Client: The target is a bacterial RidA family protein: MSRLTHISAPAGVSPATQYTHVVMGTGRFVAISGQLPLDKEGNLVGEGDPAAQARQVFDNLWHCLVAAGGSFRDVVKLTYFVTDMAYMPAIRSARDTYLDPARLPAASAVQVSALVSPQCLMEIEAYAVL

The starting nanobody, numbered sequentially along its chain, is: QVQLQESGGGLVQAGGSLRLTCALSERIDRFIYAGWFRQPPGKEREFVASLIISRDITHYTDSVKGRFTISRDNAENTLYLQMNSLKTEDTAVYYCAAEGYGSGEYYTSEYYWGQGTQVTVSS

This is the structural model for those sequences.
Amino acid sequence: MSRLTHISAPAGVSPATQYTHVVMGTGRFVAISGQLPLDKEGNLVGEGDPAAQARQVFDNLWHCLVAAGGSFRDVVKLTYFVTDMAYMPAIRSARDTYLDPARLPAASAVQVSALVSPQCLMEIEAYAVL
Amino acid sequence: QVQLQESGGGLVQAGGSLRLTCALSERIDRFIYAGWFRQPPGKEREFVASLIISRDITHYTDSVKGRFTISRDNAENTLYLQMNSLKTEDTAVYYCAAEGYGSGEYYTSEYYWGQGTQVTVSS
Repeated sequence: MSRLTHISAPAGVSPATQYTHVVMGTGRFVAISGQLPLDKEGNLVGEGDPAAQARQVFDNLWHCLVAAGGSFRDVVKLTYFVTDMAYMPAIRSARDTYLDPARLPAASAVQVSALVSPQCLMEIEAYAVL
Repeated sequence: QVQLQESGGGLVQAGGSLRLTCALSERIDRFIYAGWFRQPPGKEREFVASLIISRDITHYTDSVKGRFTISRDNAENTLYLQMNSLKTEDTAVYYCAAEGYGSGEYYTSEYYWGQGTQVTVSS
């Protein structure tokens, strides 16, 4: 498990509530492919339901982290790809079941025209340091 | 200096139960995350269970879900792992860990680790 340093609101940068501006660490670099709201059989979970999809995506990220020997504590960056920014509250609710809002990773959230499957409302990738 | 001390390990028959205890040298609510890890013979240390202290939210590795329960006692500054329906593959050295909480615009955090307690499950 790595030592992580969090830097919020560095000089010249505005404050934020939904991410930490800079997260630094030394250790084994881990990249986790963007996760889609699919179960282990490859079936969509939560068609038309952003909250159910977010829960499945975070469960998938969790399994990837555990396979790497880590946990969500080790995540330094999350990137959210959504087809509608209105899904972000559901995503944050699922995130908060794994992460303490007082210790968030760095993050990006972007709206895209399409994901690989039109029924997928989101895809979330992660980077961690162990 | 933060110190963690595990106890409660030992030899137990398959199907049996053990409760591990982790005494922390500081108040448990000064930590962000706490958890249990284990190192099976000849393998790397692996995640078992975690607790998000401020939210009282728990997570488990799949192989222990429904059998193990992580909990805490704030008054005693103690973390527990209740292990039920033990299997021989649960044999490992068990470690408790906790991550301190920093405040302000710049902080560094890391896990503090206990010394480990041996759990041996016989068939």

Consultant: All structures and binding effects here are computed predictions, not laboratory measurements.

Client: What does E110V do to the interaction?

Consultant: It is predicted to loosen it greatly. E110, in CDR3, packs against target R3 and forms a salt bridge with it. Valine cannot pair with that charge, which may explain why no reliable pose emerges.

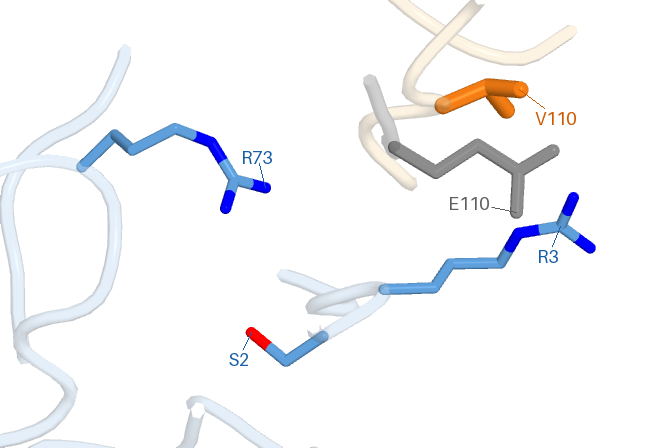
E110V near target S2, R3 and R73, with the old side chain gray, the new one orange and target residues blue. The close-ups each come from a single predicted structure, whose polar contacts are dashed; a bond that most other predictions lack is treated as absent in the text.

Client: How does Y33L with Y101N fare against the current lead?

Consultant: Far worse, by prediction. In CDR1, Y33 lies against target R73 and R103 and hydrogen-bonds to the D100 backbone, while CDR3's Y101 touches target A102. The variant's placement is uncertain. Losing either aromatic ring could be responsible.

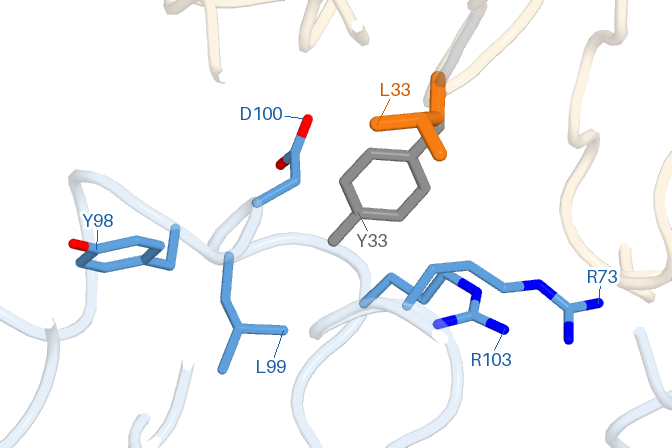
Y33L overlaid on the earlier pose, with target R73, Y98, L99, D100 and R103.

Client: Y106F: good idea or bad idea for binding?

Consultant: Bad idea; predicted binding drops sharply, with no dependable pose. Y106 in CDR3 rests on target T5 and I7. Phenylalanine keeps the ring and loses only a hydroxyl with no evident partner, so the contacts don't explain this.

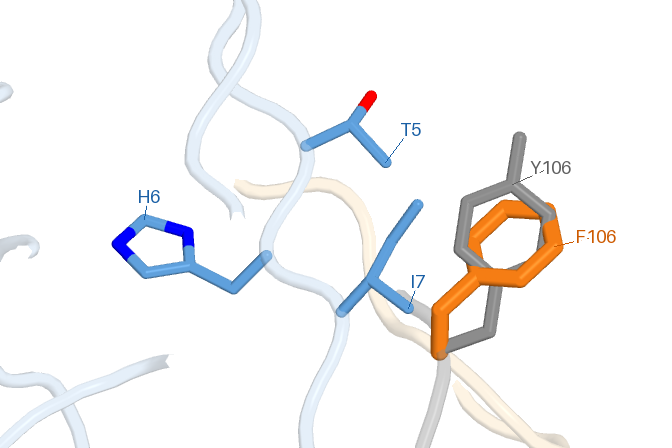
Y106F beside target T5, H6 and I7.

Client: Could Y111T give a tighter hold?

Consultant: No, a looser hold is expected. CDR3's Y111 packs against target M1 and R73. Threonine is probably too short to cover both, and the variant has no clear docking position.

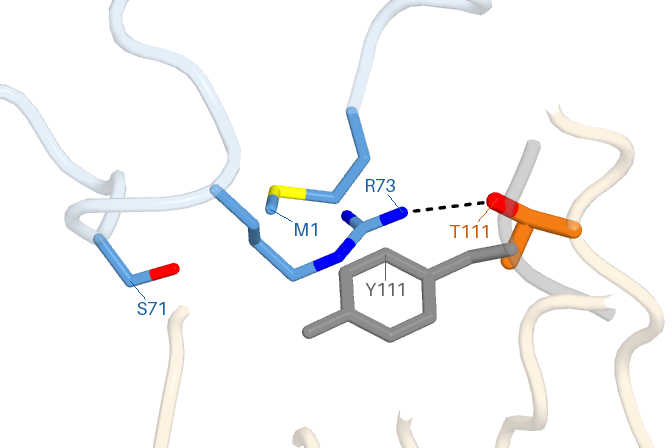
Y111T with target M1, S71 and R73.

Client: Does S109K leave the target bound more firmly?

Consultant: No, much less firmly in the prediction, and without a settled pose. S109 in CDR3 pairs backbone to backbone with target L4 and also hydrogen-bonds to R73 and R103. A long, positive lysine would plausibly crowd and repel those arginines.

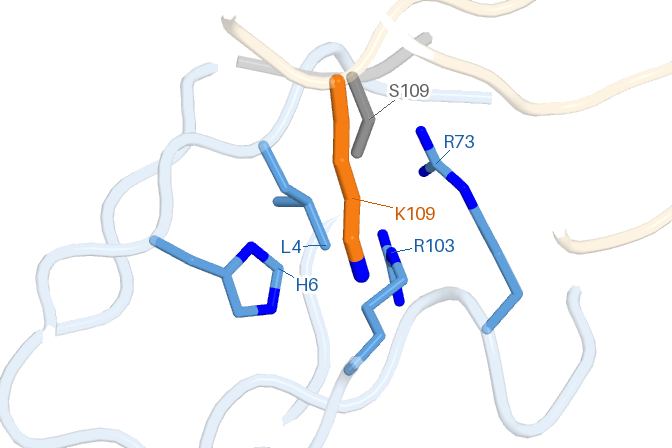
S109K overlaid on the earlier pose, with target L4, H6, R73 and R103.

Client: Does S50W with T108V make a better binder?

Consultant: No, a worse one, as modelled. S50 in CDR2 only grazes target W62, while T108 in CDR3 packs against target R3 and hydrogen-bonds to T5. Tryptophan adds bulk and valine removes the hydroxyl. Either might account for the uncertain pose.

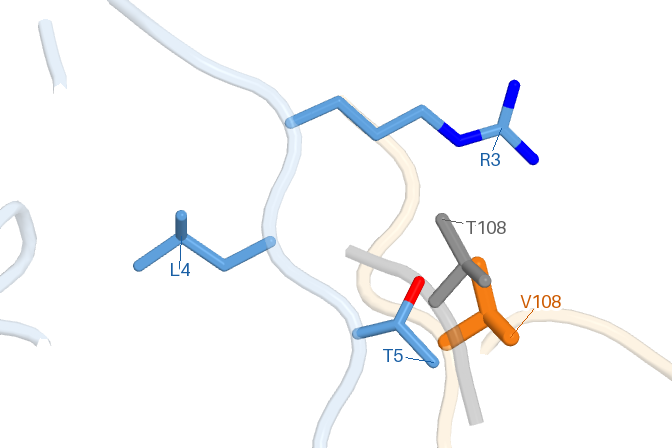
T108V beside target R3, L4 and T5.

Client: What does Y111R do to the interaction?

Consultant: It loosens it severely in the prediction, leaving no trustworthy pose. Arginine has the length threonine lacks, but would bring a positive charge beside target R73. Together, the two variants suggest that target M1 and R73 prefer a broad, uncharged ring.

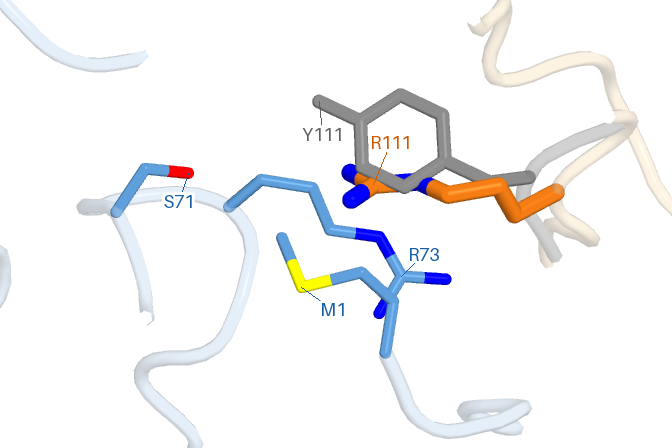
Y111R overlaid on the earlier pose, with target M1, S71 and R73.

Client: How does E105D fare?

Consultant: It is predicted to fare better, and becomes the current lead. This CDR3 residue keeps its packing and backbone hydrogen bond with target S8 as the acidic side chain shortens. Elsewhere, binder I52 loses contact with target L99. The contacts offer no clear reason for the gain.

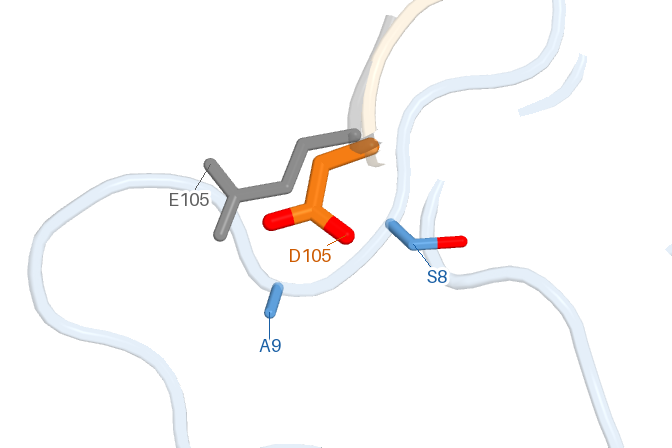
E105D beside target S8 and A9.

Client: I52N on top of that: good idea or bad?

Consultant: Neither, really. Predicted binding holds about steady, and the edit is not kept. I52 in CDR2 packs against target Y98, whereas asparagine hydrogen-bonds to the backbone of target G69. The binder also sits differently, so this doesn't show that the two side chains are interchangeable in one pose.

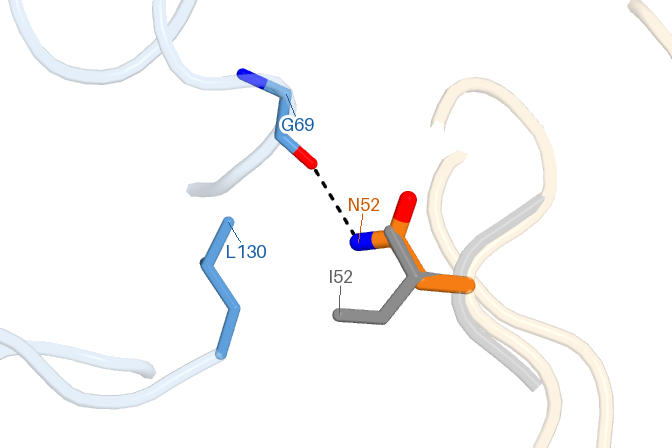
I52N with the old binder overlaid on the new pose, near target G69 and L130.

Client: Could I57S with T108G tighten the hold?

Consultant: No, the computed hold is far looser and the pose unresolved. Serine trims the CDR2 side chain that packs against target T97. Glycine removes the one that meets target R3 and T5, and may make CDR3 floppier. Their effects cannot be separated.

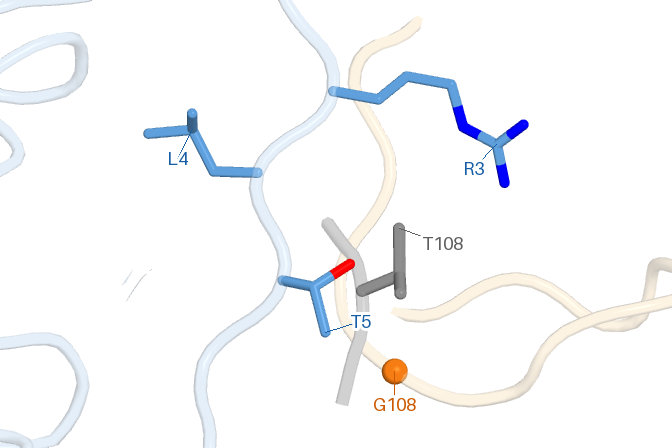
T108G overlaid on the earlier pose, with target R3, L4 and T5.

Client: Is the target bound more firmly with T108N alone?

Consultant: No, it is expected to be bound far less firmly, with no convincing pose. This isolates position 108. Asparagine can form hydrogen bonds, so polarity alone seems insufficient. Threonine's branched shape and hydroxyl probably both help it fit target R3 and T5.

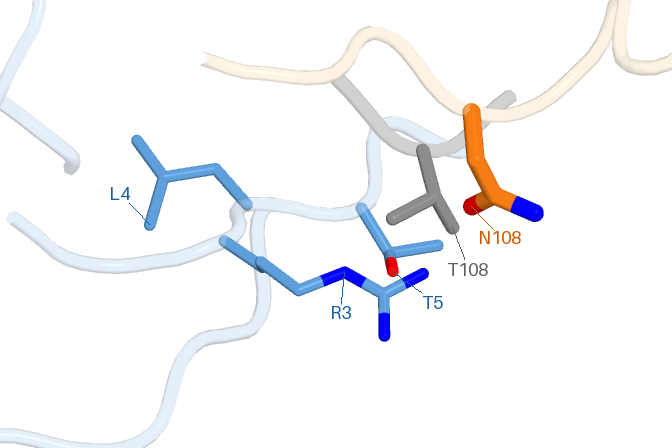
T108N overlaid on the earlier pose, with target R3, L4 and T5.

Client: Does S50H with D105Y make a better binder?

Consultant: Yes, a much better one by prediction, and the pair enters the current lead. S50 has no consistent target contact, while histidine just brushes target S71. Y105 keeps the packing and backbone bond with target S8.

The binder's framework F47 gains a backbone hydrogen bond with target G69 and packing against G70 and S71, although binder Y33 and Y107 lose their bonds to the backbones of target D100 and A102. The wider framework contact may explain the gain, but neither edit can be credited alone.

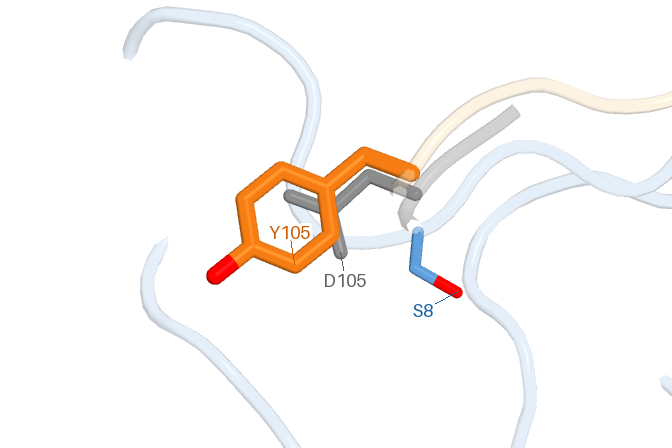
D105Y beside target S8.

Client: What do Y106N and Y107F together do to the interaction?

Consultant: They are predicted to loosen it greatly. In CDR3, N106 still touches target I7 but loses T5. F107 preserves tyrosine's backbone bond with target H6 and its packing against H6 and R103. Elsewhere, binder E99 gains packing against target R73, and binder F47 loses target V66. The missing ring at 106 is the likelier cause, though the edits are not separated.

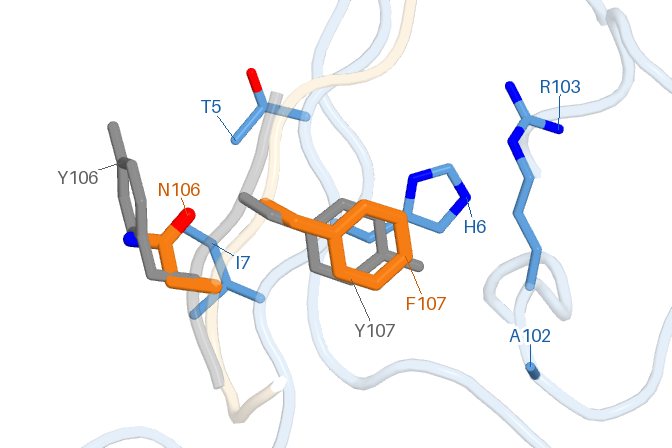
Y106N and Y107F with target T5, H6, I7, A102 and R103.

Client: How does I32Y with T108P fare?

Consultant: Far worse in the prediction, with no reliable placement. I32 in CDR1 packs against target D100 and R103, where tyrosine may be too bulky. Proline removes the hydroxyl available to target T5 and constrains the CDR3 backbone. Either could be the cause.

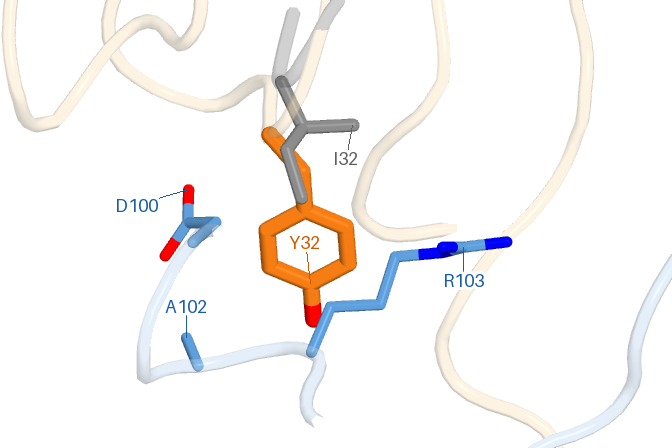
I32Y beside target D100, A102 and R103.

Client: T108W with Y111Q: good idea or bad?

Consultant: Bad idea; computed binding falls steeply and the pose is undetermined. Tryptophan puts a large ring where threonine meets target R3 and T5, and glutamine removes the ring against target M1 and R73. Both positions also resist single edits, so both may contribute.

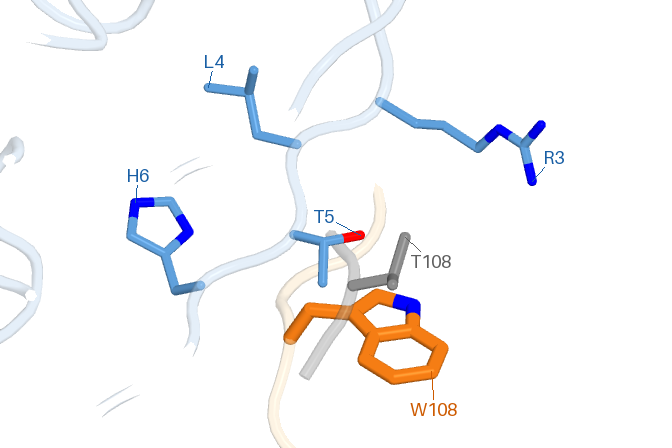
T108W overlaid on the earlier pose, with target R3, L4, T5 and H6.

Client: Which design comes out best?

Consultant: The one carrying S50H and E105Y, the latter reached through D105. It is predicted to bind far better than the start, with a confidently modelled interface: QVQLQESGGGLVQAGGSLRLTCALSERIDRFIYAGWFRQPPGKEREFVAHLIISRDITHYTDSVKGRFTISRDNAENTLYLQMNSLKTEDTAVYYCAAEGYGSGYYYTSEYYWGQGTQVTVSS

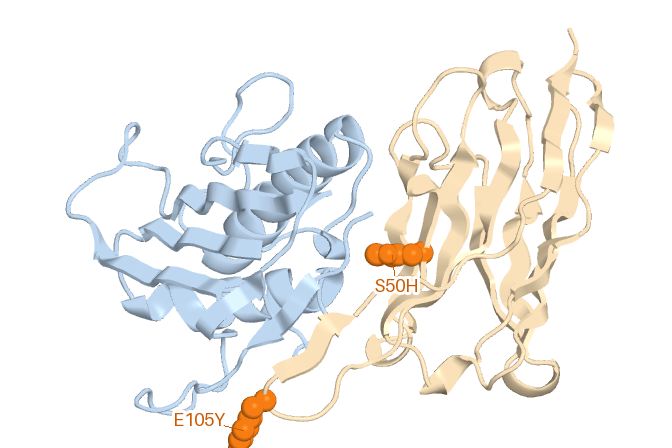
The final complex, with the target pale blue, the binder pale orange and side chains that differ from the start as orange spheres.

Client: What does this target want from a binder?

Consultant: The predictions favor a CDR3 running along the target's N-terminal strand, with binder positions 105, 107 and 109 making backbone hydrogen bonds to target S8, H6 and L4. Position 105 keeps its bond as glutamate, aspartate or tyrosine, and the best design pairs tyrosine there with H50.

Nearby they are stricter, favoring tyrosine at binder 106 and 111, threonine at 108, a small serine at 109 and glutamate at 110, opposite target R3. Binder E99, never edited, forms salt bridges with target R73 and R103. Outside CDR3, binder I32 and Y33 meet those same two arginines, while F47 and H59 pack against target W62, with F47 also covering G70 and S71.

The predictions argue against positive side chains near target R73 and R103, neutralizing binder E110, replacing T108, and even apparently mild edits such as Y106F.